Client: The target is a toxin from Actinomycetes, possibly just one domain of it.

Target sequence: MRVYILPRVHKRHPELTDEDVLTAFHSVMVDARRNNETWVCIGLDSRGRNVEIVYKQIGEDVLIYHAMTPPTKKIKTELAKRRY

Starting minibinder: MKYTIKEIFKEFPPTIQKIIEAPTLVEYLDGADEFHEALQKKGVSDAMTAEVQLEILRLHREYQRRLQ

Computed backbone of the complex, before any changes:
């Protein structure tokens, strides 16, 4: 599995490095599927921040096209709905 | 000043307990994000902040598990 981070993530959110995003992606505390290929998750980064991440699954690979910290209320609410 | 995880847990016990016992994901995340700001204001290093937040997450998950 290869994980790619779109350059626009860092342009929009210069406070996040690749290491921060990858650490959060690999320590996901909660996730949800939006559709066949799109996922939303929240993980804990290398600086102790909760990071929201949106990514696409492309075959065996992952494309992260959105990440920011702290997580938005919209994403927190979306992920909270995953409990029955 | 360098803090240990033990010293941080001693200094903020009501705050940490509230985060650990948060009944919802939203309350956990809001509390954890607020606590990150408090740790920054205290001058806690990024590395120690990450260790503290990981331990709080572990305890929160353990608390949630015990409620089942």
């Amino acid at each position: 599995m290869r994980v790619y981070i779109l350059p626009r993530v860092h342009k929009r959110h210069p406070e996040l490095t690749d290491e921060d995003v990858l650490t959060a992606f690999h320590s996901v505390m909660v996730d949800a599927r939006r559709n066949n290929e799109t996922w939303v998750c929240i993980g804990l980064d290398s600086r102790g921040r909760n990071v929201e991440i949106v990514y696409k699954q492309i075959g065996e690979d992952v494309l992260i096209y959105h990440a920011m910290t702290p997580p938005t209320k919209k994403i927190k609410t979306e992920l909270a709905k995953r409990r029955y | 000043m360098k803090y240990t995880i033990k010293e941080i847990f001693k200094e903020f016990p009501p705050t940490i307990q509230k985060i650990i016992e948060a009944p919802t994901l939203v309350e956990y995340l809001d509390g954890a994000d607020e606590f990150h700001e408090a740790l920054q204001k205290k001058g806690v290093s990024d590395a120690m902040t990450a260790e503290v937040q990981l331990e709080i997450l572990r305890l929160h998950r353990e608390y949630q598990r015990r409620l089942q």

Consultant: Every structure and binding outcome here is computed, not measured.

Client: Is R61K predicted to make the binder hold the target more tightly or more loosely?

Consultant: Neither; predicted binding is about the same. Arg61, on the binder's fourth helix, hydrogen-bonds to the backbone of target Val28 and rests against Met29. Lysine loses the bond and only grazes Met29, so these contacts seem dispensable. The starting design remains the running best.

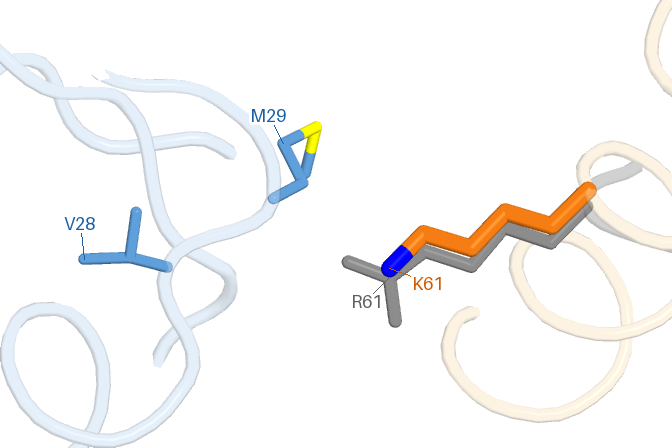
R61K beside target Val28 and Met29, with the old side chain gray, the new one orange and target residues blue. In every panel, a dashed line is a polar contact in that particular model; a bond that most other predictions lack is treated as absent in the text.

Client: Does V26W retain, exceed or fall short of the running best's predicted binding?

Consultant: It falls short in the prediction. Val26, on the binder's third helix, touches target Lys76. Tryptophan reaches Lys73 and Thr77 too, but binder Leu25 loses target Ala80. The bulky ring may be displacing its neighbour.

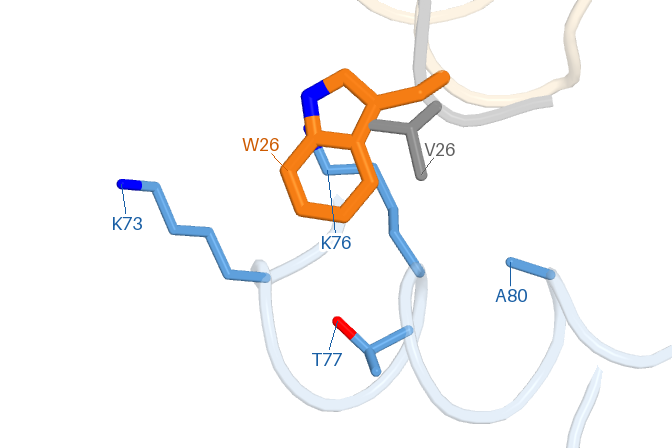
V26W with target Lys73, Lys76, Thr77 and Ala80.

Client: Would Q53Y be expected to raise or lower binding?

Consultant: It is expected to lower it sharply. Gln53, on the binder's fourth helix, lies against target Leu44 and Gly48. With tyrosine, no reliable bound arrangement emerges. A rigid ring may not fit so close to the target's backbone.

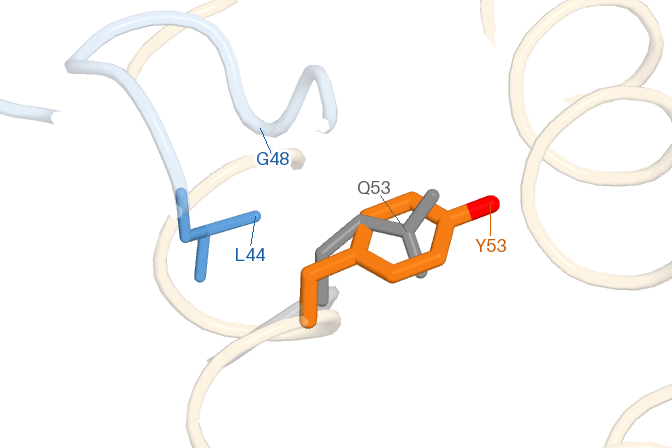
Q53Y near target Leu44 and Gly48.

Client: What does L29H/A50L do to complex formation?

Consultant: It is predicted to be strongly disfavoured. Binder Leu29, on the third helix, nestles among target Ile42, Asn50 and Lys76, while Ala50, on the fourth, meets target Arg47. The variant cannot be placed with confidence. Burying a polar ring or crowding Arg47 could each be responsible.

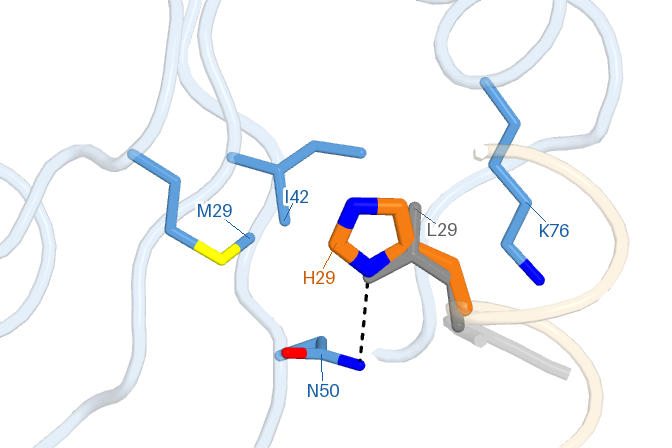
L29H with target Met29, Ile42, Asn50 and Lys76.

Client: Is predicted binding tighter or looser with Q53N/L54N?

Consultant: Looser, as modelled. Both original side chains touch target Leu44. Binder Asn53 gives that up while hydrogen-bonding to the backbone of target Gly48, and Asn54 hardly reaches Leu44. Binder Leu29 and Leu57 gain contacts with target Met29 and Leu44, respectively. The asparagines may be too short, though their effects cannot be separated.

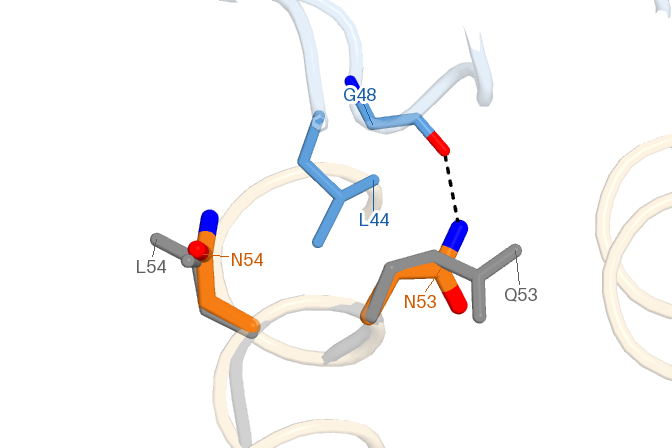
Q53N/L54N beside target Leu44 and Gly48.

Client: How does A50D compare with the running best?

Consultant: It is predicted to fall far short, with no dependable docking. Aspartate might seem a natural partner for target Arg47, but binder Ala50 fits against that loop with only a methyl group. There may be no room for more, or too little water around a charge.

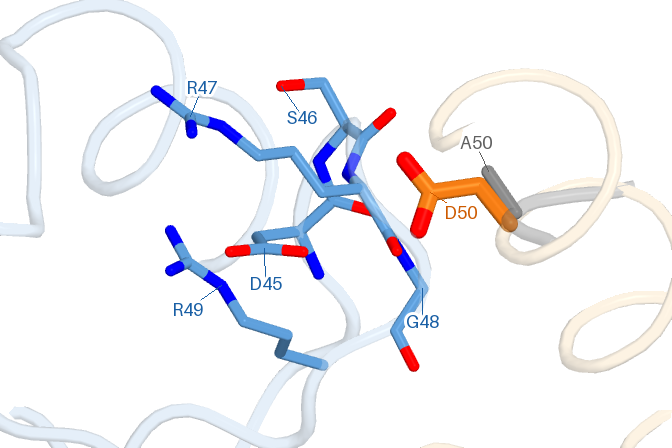
A50D laid onto the earlier design's pose, near target Asp45, Ser46, Arg47, Gly48 and Arg49.

Client: Is L25H predicted to raise or lower binding?

Consultant: Lower it greatly, by the prediction. Binder Leu25 covers a greasy patch of target Val30, Leu79 and Ala80. Histidine loses Leu79 and hydrogen-bonds to target Tyr84 and the Arg82 backbone, while binder Gln64 also reaches Tyr84. The new bonds apparently cannot replace hydrophobic packing.

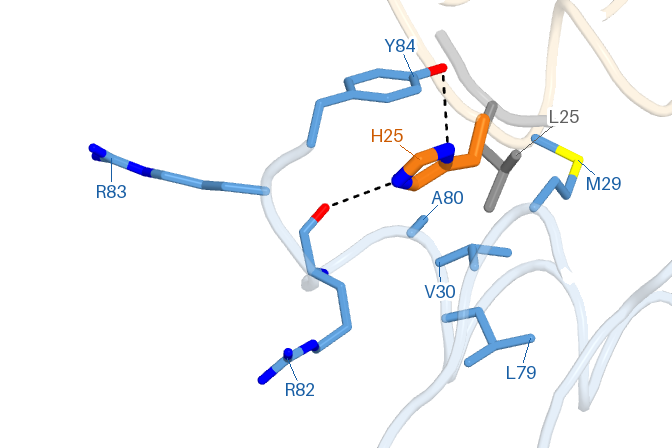
L25H among target Val30, Leu79, Ala80, Arg82 and Tyr84.

Client: What is the forecast for complex formation with L29Y?

Consultant: It is predicted to be heavily disfavoured. Tyrosine touches the same target residues as leucine, Ile42, Asn50 and Lys76, but binder Arg61 comes away from target Met29. Those contacts hardly explain so large a drop; the ring may be too big for the space.

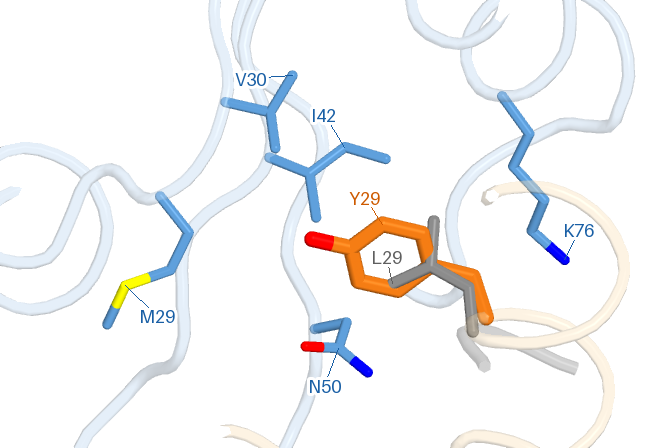
L29Y with target Met29, Ile42, Asn50 and Lys76.

Client: Does A50I/L57T tighten or loosen the modelled binding?

Consultant: It is expected to loosen it greatly, and the binder's placement becomes uncertain. Isoleucine adds bulk where Ala50 meets target Arg47, and threonine shortens Leu57, which reaches from the fourth helix to target Met29. Either could hurt, although every enlargement of binder position 50 so far has accompanied a steep decline.

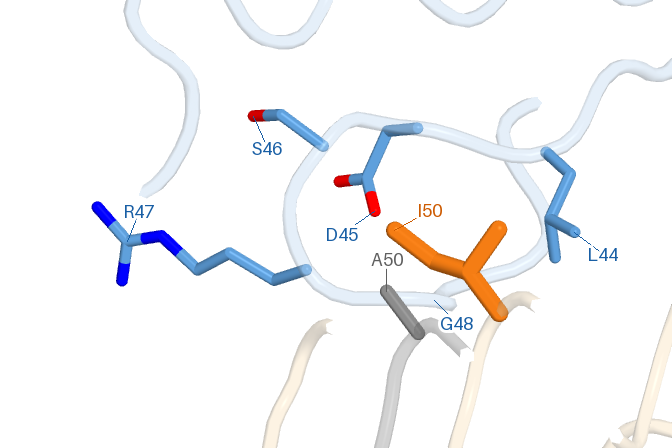
A50I beside the target stretch from Leu44 to Gly48.

Client: Does L25F retain, exceed or fall short of the running best's predicted binding?

Consultant: It retains it, as computed. Phenylalanine keeps target Val30 and Leu79, trading Ala80 for Met29, Ile42 and Tyr84, and binder Arg61 also meets Tyr84. The patch seems to accept a larger nonpolar group without rewarding it, so leucine stays.

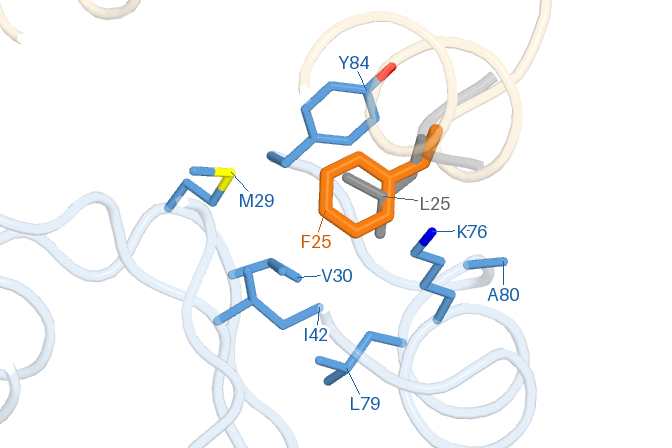
L25F among target Met29, Val30, Ile42, Leu79, Ala80 and Tyr84.

Client: Would L54Q be expected to raise or lower binding?

Consultant: It is predicted to raise it, and it becomes the running best. Binder Leu54 leans on target Leu44, whereas glutamine only brushes it. Meanwhile binder Leu29 gains target Met29. A polar side chain may suit this edge and let the helices settle, but the contacts give no firm explanation.

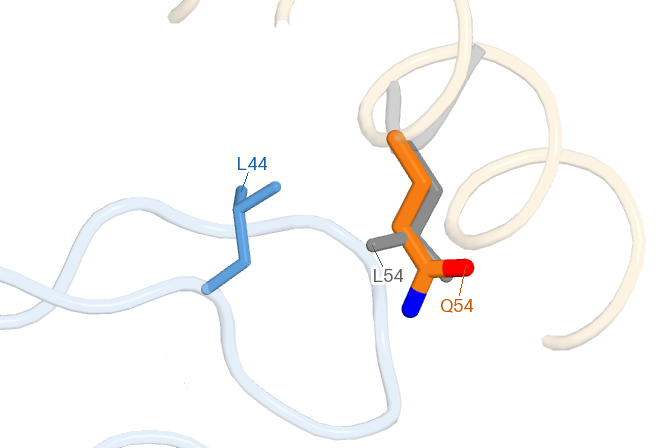
L54Q beside target Leu44.

Client: With Gln54 carried forward, how does L25T/Q53H affect complex formation?

Consultant: It is predicted to be strongly disfavoured. Binder Thr25 scarcely reaches target Val30 and Ala80 and loses Leu79. His53 keeps glutamine's contacts with target Leu44 and Gly48, while binder Asp33 leaves target Pro70. The uncovered greasy patch is a plausible cause, but histidine may contribute.

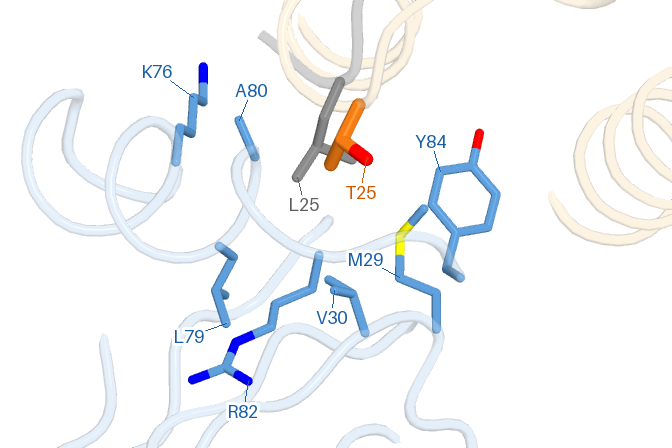
L25T with target Val30, Leu79 and Ala80.

Client: Is L25Y/L57S expected to bind more tightly or more loosely?

Consultant: More loosely, in the model. Binder Tyr25 leaves target Val30 and Leu79 for Arg83 and Tyr84, keeping Ala80. Ser57 loses leucine's hold on target Met29 and nearly all of Leu44. Binder Leu29 and Arg61 also lose contacts with Met29. Thinner nonpolar packing probably outweighs a new hydrogen bond from binder Gln53 to the target's Gly48 backbone.

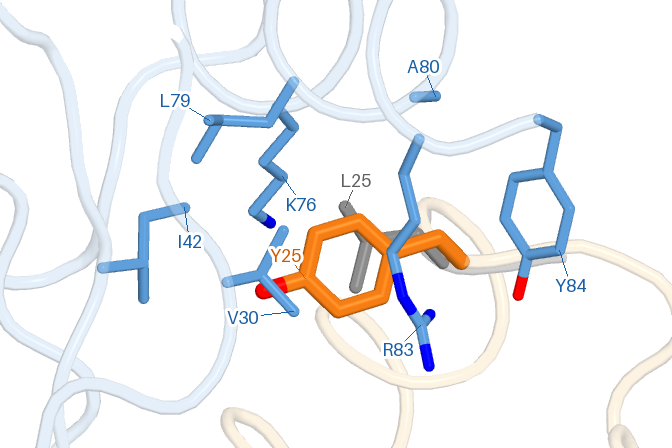
L25Y with target Val30, Leu79, Ala80, Arg83 and Tyr84.

Client: How does L25Q/H36Q stand against the running best?

Consultant: Its predicted binding falls far short. Binder Gln25 touches target Val30 and Tyr84 but swaps packing against Leu79 and Ala80 for a hydrogen bond to Leu79's backbone. On the third helix, His36 bonds to the target's Arg47 backbone and touches Gly48 and Arg49; glutamine keeps only Arg49. Binder Gln53 gains a bond to Gly48, but that apparently cannot offset the losses.

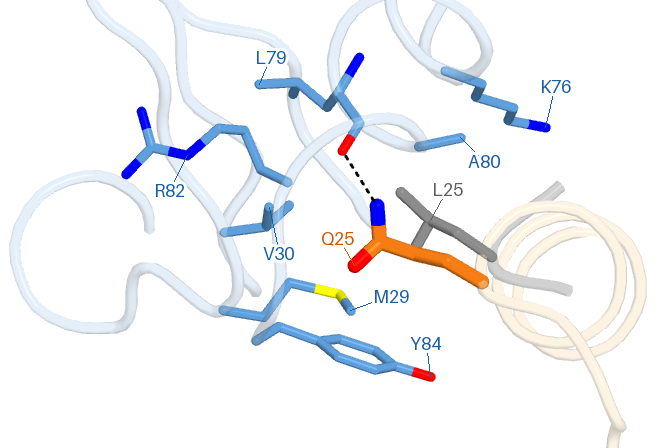
L25Q among target Val30, Leu79, Ala80 and Tyr84.

Client: Is D33L/D46S predicted to raise or lower binding?

Consultant: Neither; it is expected to leave binding about unchanged. On the binder's third helix, Leu33 keeps aspartate's contact with target Pro70 but loses its hydrogen bond to Asn50. On the fourth, Ser46 touches target Arg47 as aspartate does. Binder Gln54 gains a bond to target Ser27. Neither negative charge looks essential, but the pair is not kept.

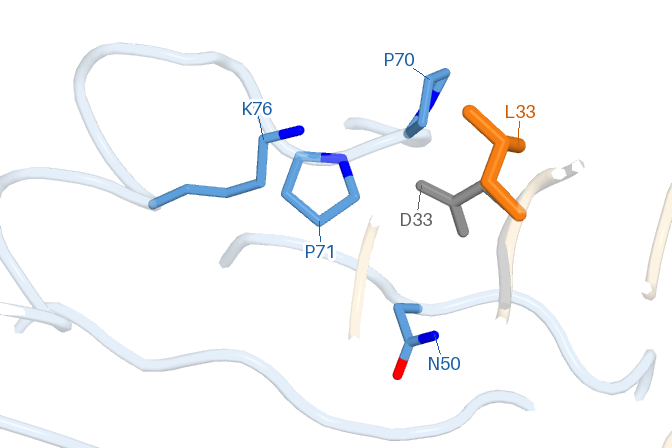
D33L near target Asn50, Pro70, Pro71 and Lys76.

Client: What would L25V/D33V do to complex formation?

Consultant: It is predicted to be largely unaffected, so the running best stands. Binder Val25 keeps target Val30 and trades Leu79 and Ala80 for Tyr84. Val33 touches target Pro70 without the Asn50 bond, and binder Arg61 stops resting on target Met29. Both valines remain nonpolar against nonpolar partners, which may suffice.

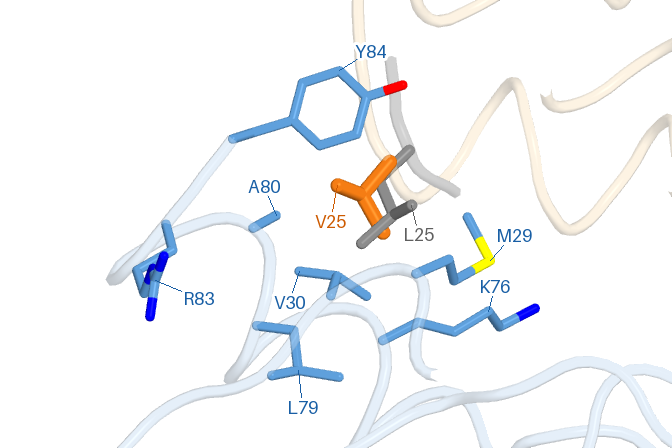
L25V with target Val30, Leu79, Ala80 and Tyr84.

Client: And is L25V/D33N modelled as tighter or looser than the running best?

Consultant: Much looser, by the prediction. Binder Val25 again meets target Val30 and Tyr84, but Asn33 only skims target Asn50 and Pro70. This variant differs from the previous one only at position 33, so asparagine is the costly difference alongside Val25. It seems to offer neither aspartate's hydrogen bond nor valine's packing.

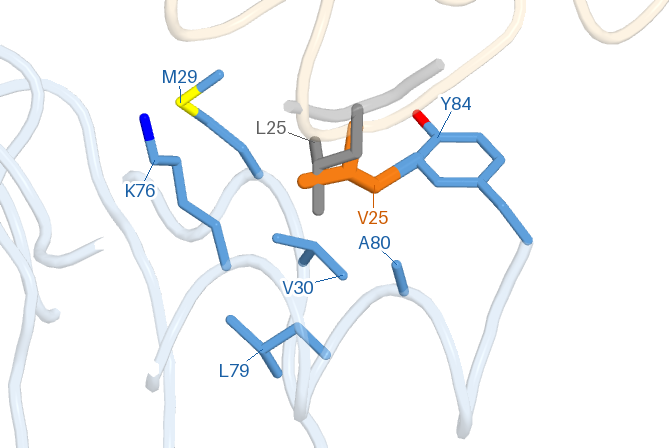
L25V near target Met29, Val30, Leu79, Ala80 and Tyr84.

Client: Does D46L retain, exceed or fall short of the running best's predicted binding?

Consultant: It is predicted to fall far short, and no trustworthy complex emerges. Binder Asp46 sits against target Arg47. Since serine is tolerated here in the D33L/D46S pair, leucine's bulk or greasiness is a likelier problem than the lost charge.

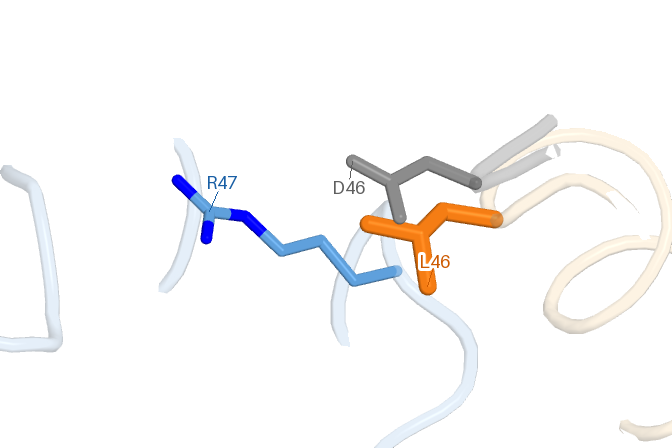
D46L beside target Arg47.

Client: Would V26I/H36Y be expected to raise or lower binding?

Consultant: It is expected to raise it, giving a new running best. Binder Ile26 keeps target Lys76 and adds Ala80. Tyr36 lies against target Arg49, giving up histidine's contacts with Arg47 and Gly48, and binder Arg61 loses a bond to the target's Met29 backbone. A slightly longer aliphatic group and a ring against arginine could both help, but neither edit is tried alone.

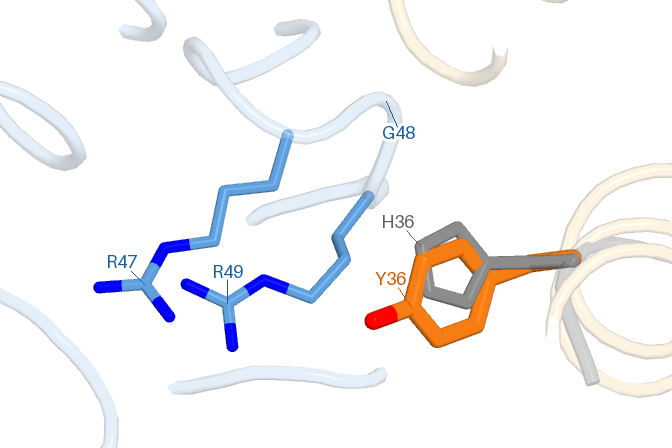
H36Y with target Arg47, Gly48 and Arg49.

Client: Which design comes out best overall?

Consultant: The one carrying V26I/H36Y/L54Q. It is predicted to bind far better than the starting design, with a confidently modelled interface.

Final sequence: MKYTIKEIFKEFPPTIQKIIEAPTLIEYLDGADEFYEALQKKGVSDAMTAEVQQEILRLHREYQRRLQ

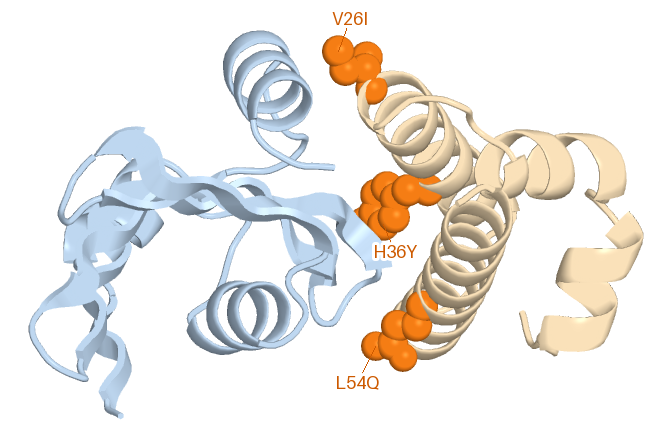
The final complex, with the target pale blue, the binder pale orange and side chains that differ from the start as orange spheres.

Client: What does this target want from a binder?

Consultant: The predictions favour a nonpolar core on the binder's third helix. Leu25 covers target Val30, Leu79, Ala80 and Tyr84. Phenylalanine also serves, as does valine alongside Val33, whereas every variant with a polar group there fares worse. Leu29 fits among target Met29, Ile42, Asn50 and Lys76 and is best left alone. Position 26 takes a modest aliphatic side chain rather than tryptophan.

Around that core, binder Asp30 forms a salt bridge with target Lys76, though it is never varied. Position 33 accepts aspartate or, in the pairs tried, a nonpolar group against target Pro70, while asparagine looks risky. Tyr36 against target Arg49 works in company with Ile26.

On the binder's fourth helix, the predictions favour small side chains facing target Arg47: alanine at 50, and aspartate or perhaps serine at 46. They favour glutamine at 53 and 54 beside target Leu44, and leucine at 57 against target Met29, while 61 accepts arginine or lysine. Avoid bulk near the Arg47 loop, rings at binder positions 29 and 53, and trading the core's hydrophobic packing for hydrogen bonds.